# Point mutations in a minibinder against a Pseudomonas N-acetyltransferase domain-containing protein

Target sequence: MRTWLTGTQITNDQTRAVIDGVLQYGRALSEAKGGVADPIACMIMENGLLIGGTTGRTEFQRLFVSYLWVDAGSRGKGLGAQTLHRLEALAIKRGCTDALIETLDDDVAKWYERCGYVSIACLPRYCGPWSRHTLLKSFAAEDCL

Starting binder sequence: GYRYVMEVDVFGDKDEDIDKVERVVLKFVSNYTGIDIKNLSAEPKEMDDDDPNLQHVRFRVYERV

Structure prediction before any mutation:
Amino acid sequence: MRTWLTGTQITNDQTRAVIDGVLQYGRALSEAKGGVADPIACMIMENGLLIGGTTGRTEFQRLFVSYLWVDAGSRGKGLGAQTLHRLEALAIKRGCTDALIETLDDDVAKWYERCGYVSIACLPRYCGPWSRHTLLKSFAAEDCL
Amino acid sequence: GYRYVMEVDVFGDKDEDIDKVERVVLKFVSNYTGIDIKNLSAEPKEMDDDDPNLQHVRFRVYERV
Repeated sequence: MRTWLTGTQITNDQTRAVIDGVLQYGRALSEAKGGVADPIACMIMENGLLIGGTTGRTEFQRLFVSYLWVDAGSRGKGLGAQTLHRLEALAIKRGCTDALIETLDDDVAKWYERCGYVSIACLPRYCGPWSRHTLLKSFAAEDCL
Repeated sequence: GYRYVMEVDVFGDKDEDIDKVERVVLKFVSNYTGIDIKNLSAEPKEMDDDDPNLQHVRFRVYERV
């Protein structure tokens, strides 16, 4: 017999149980299809300080780029492109054939386009006034050198 | 035992102190994964890099379980 819960009586534990159920289902499906999400990160250090980095995961021979950051004092020096390129190279060595990134910032999307990513989707007003850009970069054979 | 968590590849000048770099890596992994830093450890491995001015160190990070 099914029972429906609505309104403000849904507890944090019940919410967590739904989230965990979705995550558990997603992991089981991925494993059954041979995919394993494997975290990946690249960092650039200068004088003992972290000045930039790119993070993500590899799954099903695809790099999913999650975060890219450059220290404010180090911007304008190409470090963002450098850390992104290094993460892509590491993903290529893992056997990835492409990379995917999403952003809510139009200028960031244009920046990724200058890095060789192609916009494959844009949903306007995805989050308030911001569009959601989805960009993909295919790795060519010469990128493996 | 230990459970594999992730790899972190660090690029820096050749004079970087690897013990300091390891501490930065462990703090990053703790924040990124939510795992308490006292339960994390890292094993460094020097990697070859085509740029002669850079040091490339790969840290394999593990969680004590």

The site centres on an exposed target strand running from D38 to M45. Strand 1 of the 65-residue binder pairs with it through backbone hydrogen bonds, while binder helix 1 covers target A41, M43, M45 and T55. A neighbouring target helix presents the nonpolar L90 between the positively charged R86 and R94, and a target loop carries N47 and G48.

All structures and effects on binding described here are computed, not measured. Each round makes one mutation in the template, meaning the best design up to that point.

## Round 1: G12S

Binder G12, in strand 1, only grazes target M45. Replacing it with serine is predicted to be advantageous, and G12S enters the template.

S12 rests against M45, as binder E16 and V21 now do, while binder V10 draws away from target M43 and M45. A small side chain probably helps the binder close around the flexible M45.

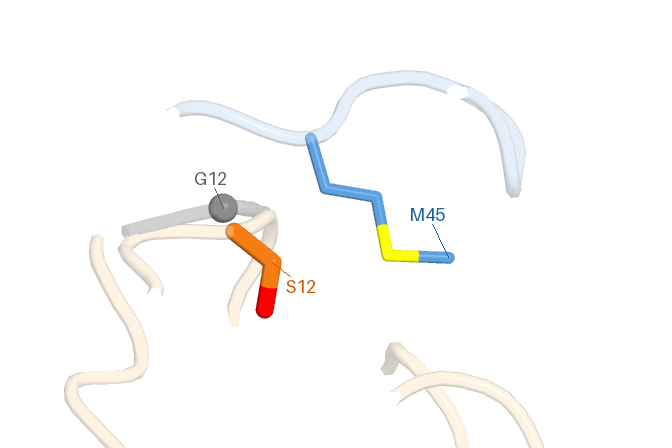
G12S beside target M45, with the old residue in gray, the new side chain in orange and the target residue in blue. The close-ups each come from a single predicted structure, whose polar contacts are dashed; a bond that most other predictions lack is treated as absent in the text.

## Round 2: E7D

In strand 1, binder E7 forms a salt bridge with target R94 and a backbone hydrogen bond with target A41. Shortening it to aspartate is predicted to be damaging, so E7 stays.

D7 loses both interactions and merely brushes target I40 and A41. Since the charge is unchanged, the likely problem is reach: aspartate is shorter by a methylene group.

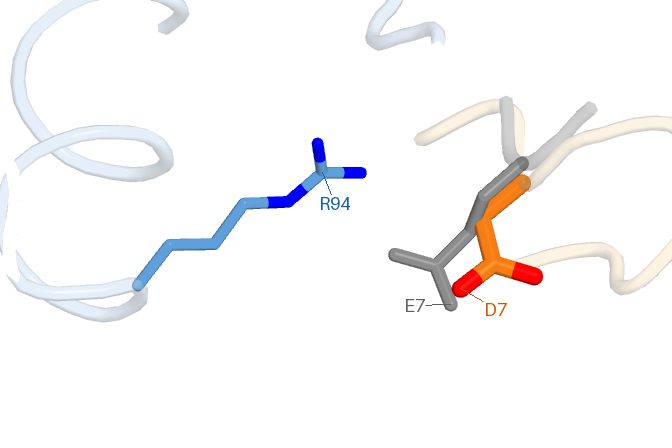
E7D with target R94.

## Round 3: R58Y

Binder R58, in strand 3, has marginal contact with target L90. Tyrosine here is predicted to be damaging and is not kept.

Y58 makes no lasting contact with the target, although binder Y4 and F28 gain contact with target D38 and T55, respectively. These changes do not explain the outcome.

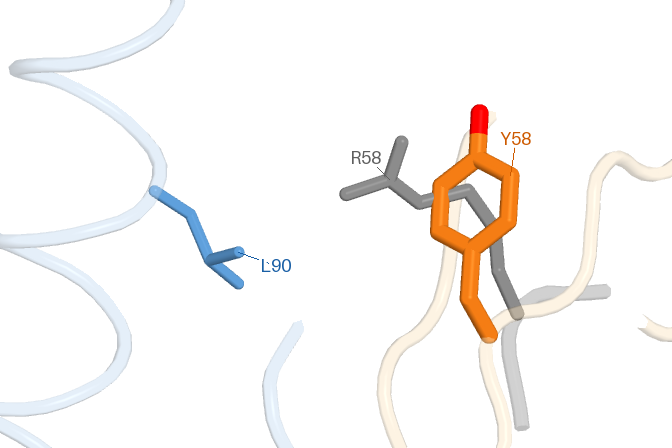
R58Y with target L90.

## Round 4: K20R

Binder K20, in helix 1, lies against target G48. The exchange for arginine is predicted to be tolerated, with no clear gain, and the template retains lysine.

R20 meets G48 as before. Both side chains are long and positively charged, which may make them interchangeable here.

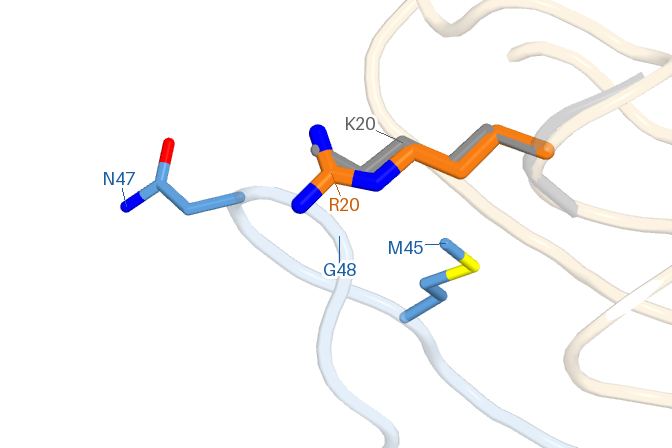
K20R near target M45, N47 and G48.

## Round 5: L54E

Binder L54, in strand 3, scarcely reaches target R86. Glutamate in its place is predicted to be strongly advantageous, and the template becomes G12S/L54E.

E54 forms a salt bridge with R86, taking over from binder D49, and binder E7 gains a backbone hydrogen bond with target P39. An acid suits the arginine better than leucine does, and position 54 probably presents it more favorably than position 49.

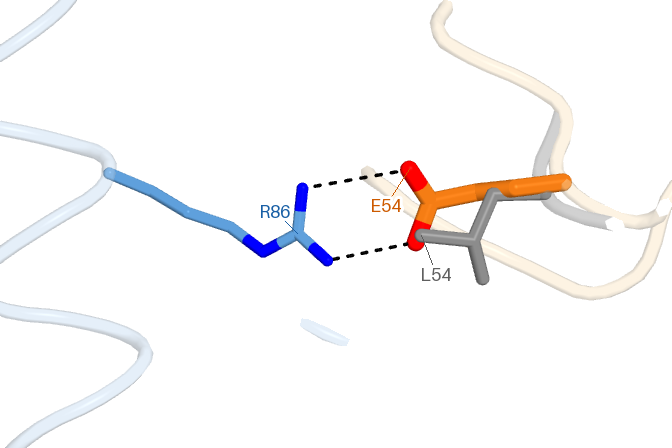
L54E with target R86.

## Round 6: Y32S

Binder Y32, in helix 1, leans on target T55 and hydrogen bonds to it. The prediction for serine is a damaging effect, leaving the template unchanged.

S32 has no stable target contact. It still carries a hydroxyl, but without the ring it appears too short to reach T55.

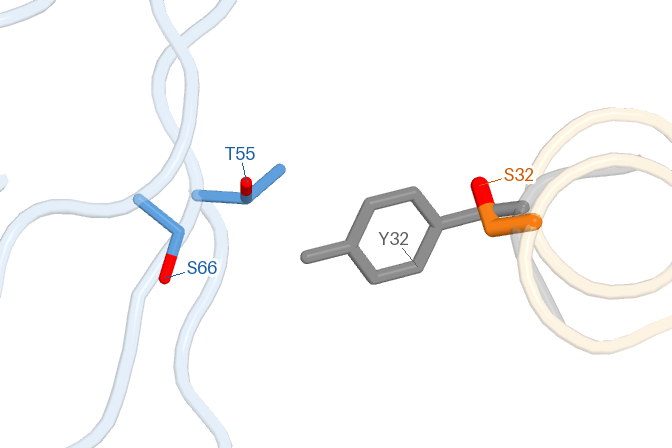
Y32S near target T55 and S66.

## Round 7: E54W

Tryptophan replaces binder E54, the salt-bridge partner of target R86. This mutation is predicted to be severely damaging and is set aside.

W54 settles against target I44, and binder D51 pairs with R86 instead. The hydrogen bonds from binder E7 to target P39 and from binder Y32 to target T55 disappear. Neither the nonpolar contact nor a substitute acid seems to make up for glutamate at 54.

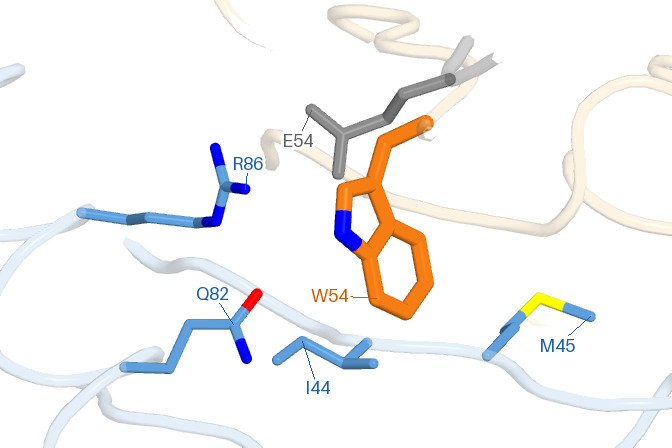
E54W among target I44, M45, Q82 and R86.

## Round 8: Y32I

Binder Y32, which meets target T55 through packing and a hydrogen bond, becomes isoleucine. The change is predicted to be damaging, and tyrosine remains.

Like serine, I32 fails to hold any contact with the target. Hydrophobicity alone is apparently insufficient, as this branched side chain lacks both the length and the hydroxyl of tyrosine.

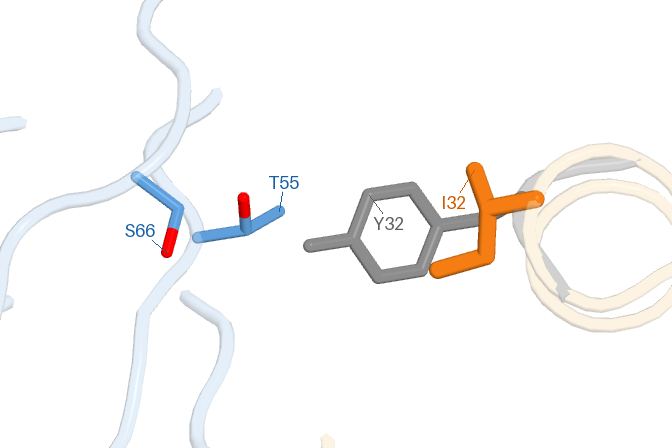
Y32I near target T55 and S66.

## Round 9: E16V

From a binder loop, E16 touches target M45 and hydrogen bonds to the backbone of target G48. Valine is predicted to be damaging here, so the template keeps E16.

V16 loses both contacts. Binder K20 also leaves G48, and binder E7 loses its backbone bonds to target P39 and A41. The glutamate may anchor this end of the interface, using a hydrogen bond that valine's side chain cannot form.

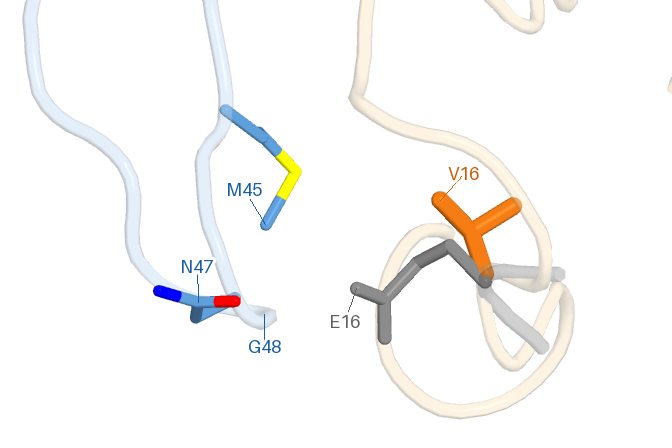
E16V near target M45, N47 and G48.

## Round 10: N31E

Binder N31 sits in helix 1 without a persistent target contact. Glutamate is predicted to be tolerated, making essentially no difference, and is not carried forward.

E31 also stays clear of the target, which probably explains why the added charge matters so little.

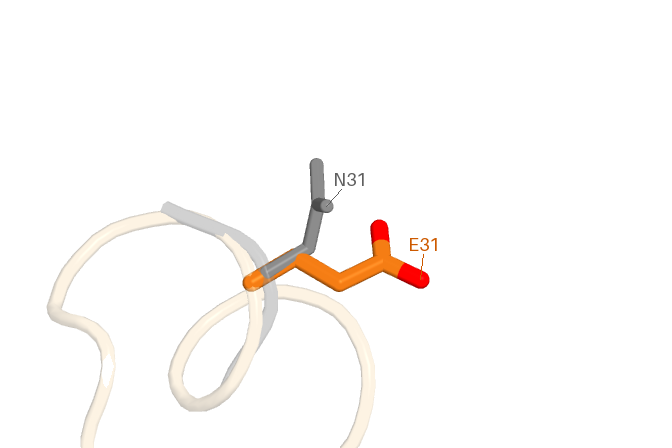
N31E, with no target residue close enough to be drawn.

## Round 11: Y32H

Histidine takes the place of binder Y32, the ring that contacts and hydrogen bonds to target T55. The predicted effect is damaging, and the template is unchanged.

H32 touches target T55 and Y67 but lacks the hydrogen bond. As with serine and isoleucine, binder E7 also loses its backbone bond to target P39. Together, these variants suggest that the position needs a ring combined with a hydroxyl at tyrosine's reach.

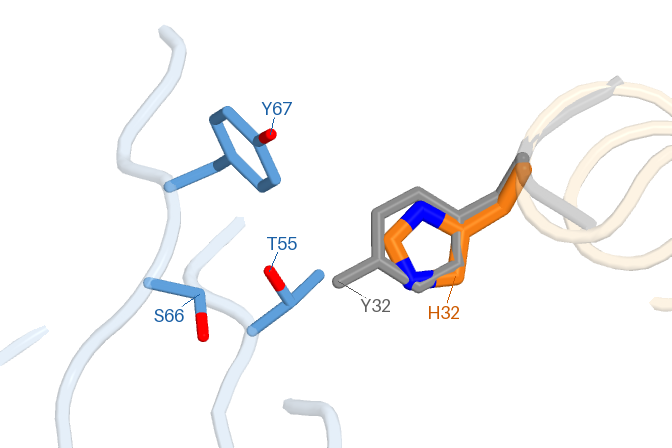
Y32H among target T55, S66 and Y67.

## Round 12: D9H

Binder D9, in strand 1, pairs through its backbone with target A41 and M43 and lies against target L90. Histidine is predicted to be advantageous, giving the template D9H/G12S/L54E.

H9 preserves those interactions and adds contact with target I40, which binder E7 now touches too. The ring plausibly fits the nonpolar surface of I40 and L90 better than a short, charged carboxylate.

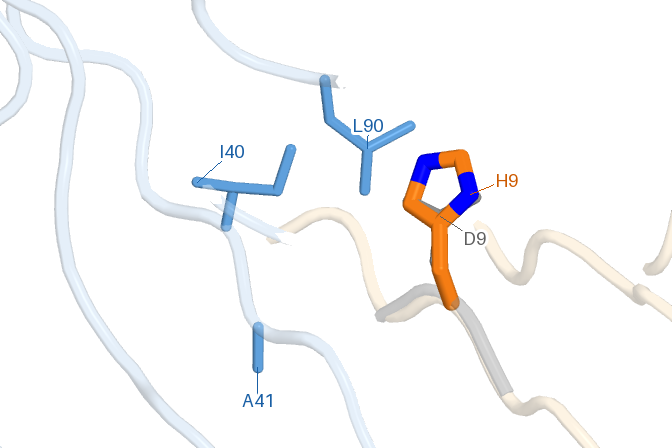
D9H with target I40, A41 and L90.

## Round 13: H9P

Binder H9 contacts target I40 and L90, and its backbone bonds to target A41 and M43. Proline at this position is predicted to be severely damaging and is not adopted.

The binder can no longer be placed reliably on the target, so no new contacts can be assigned. Proline lacks the backbone NH used in strand pairing and restricts the chain's shape, and it probably disrupts the sheet shared by the two proteins.

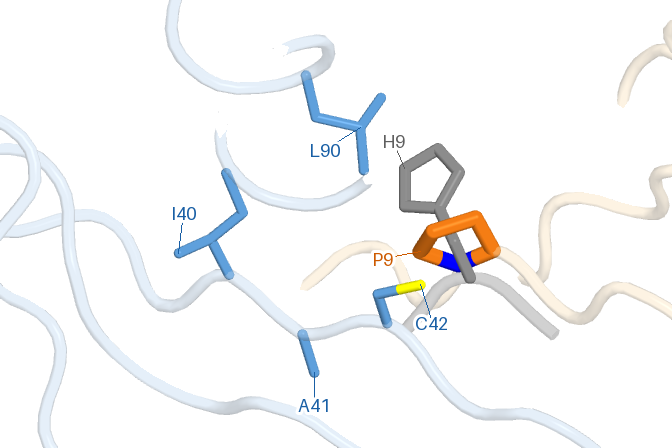
H9P with target I40, A41, C42 and L90.

## Round 14: H9L

Binder H9, lying against target I40 and L90, next becomes leucine. A strongly damaging effect is predicted, and histidine stays.

L9 keeps the backbone pairing and touches target C42 and L90, but neither it nor binder E7 contacts I40. That loss may contribute, yet aspartate also lacks the I40 contact, so the size of the effect is not fully explained. Greater hydrophobicity alone does not seem to help here.

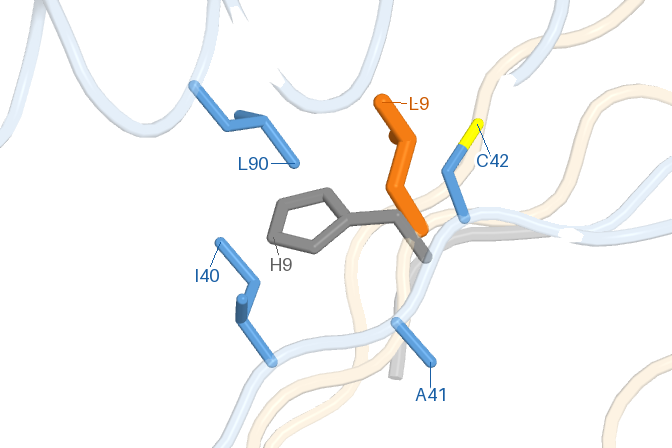
H9L with target I40, A41, C42 and L90.

## Round 15: V10M

In the template, binder V10 on strand 1 only skims target M43 and M45. Lengthening it to methionine is predicted to be damaging, so valine is retained.

M10 makes firmer contact with M45, and binder S12 and E16 gain hydrogen bonds to the backbone of target M45 and N47, respectively. However, binder E7 leaves target I40, and binder Y32 loses its hydrogen bond to target T55. The extra bulk may tighten one end of the interface at the expense of the other.

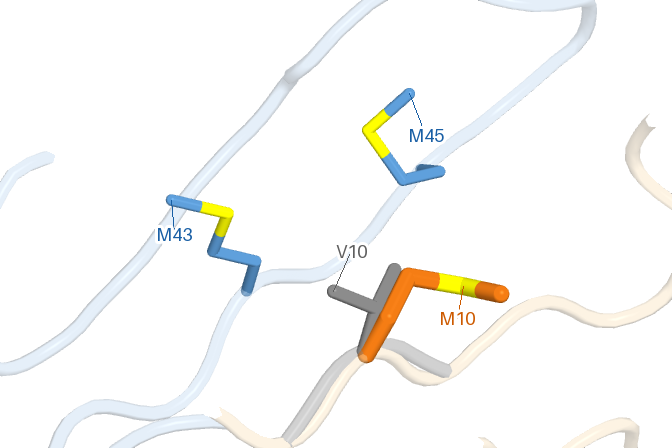
V10M beside target M43 and M45.

## Round 16: E7W

Binder E7 now has backbone bonds to target P39 and A41, contact with target I40 and a salt bridge to target R94. Substituting tryptophan is predicted to be severely damaging, and the template stands.

Of these interactions, W7 retains only the bond to A41. The indole cannot form a salt bridge, and its bulk may loosen this end of the paired strands. Along with E7D, this suggests that both charge and length matter.

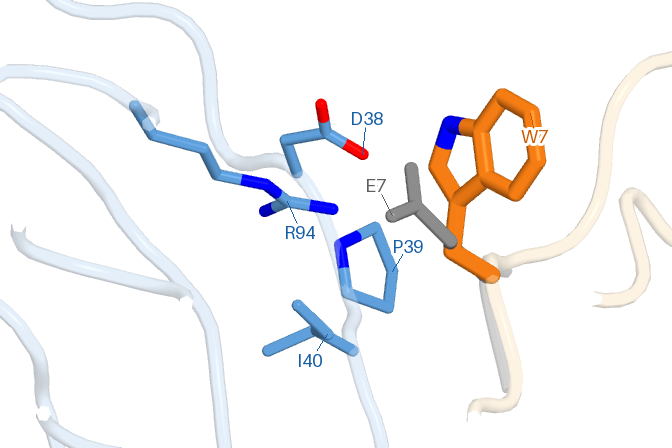
E7W among target D38, P39, I40 and R94.

## The final design: D9H/G12S/L54E

The best design in the series carries D9H/G12S/L54E and is predicted to bind far better than the starting design, with L54E giving the largest step.

Final binder sequence: GYRYVMEVHVFSDKDEDIDKVERVVLKFVSNYTGIDIKNLSAEPKEMDDDDPNEQHVRFRVYERV

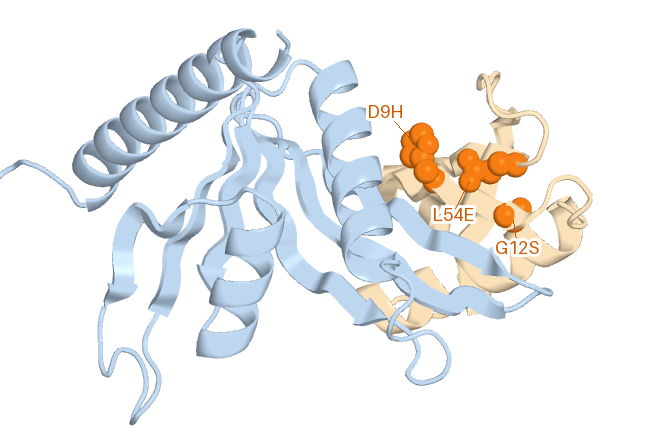
The final complex, with the target in pale blue, the binder in pale orange and the side chains changed by D9H/G12S/L54E as orange spheres.

## What the target wants from a binder

The predictions favor a binder strand whose backbone, at positions 7, 9 and 11, pairs with target P39, A41, M43 and M45. Nonpolar side chains surround this pairing: binder M6, V8 and F11 from the strand, and V21, V24 and F28 from the helix. Among the residues compared, histidine is preferred at binder position 9, against target I40 and L90, and serine at 12, against target M45.

Around this core, the predictions favor polar groups with enough reach. Binder glutamates at 7 and 54 meet target R94 and R86, respectively, and another at 16 bonds to the backbone of target G48. Tyrosine at binder position 32 supplies both packing and a hydrogen bond to target T55. Binder positions 20 and 31 tolerate the replacements tested.

The binder changes to avoid, according to the predictions, are proline or leucine at 9, tryptophan in place of either salt-bridging glutamate, and shorter side chains at 7, 16 or 32. Methionine at 10 and tyrosine at 58 are also disfavored. A new nonpolar contact appears to be a poor trade when it costs a well-placed salt bridge or hydrogen bond.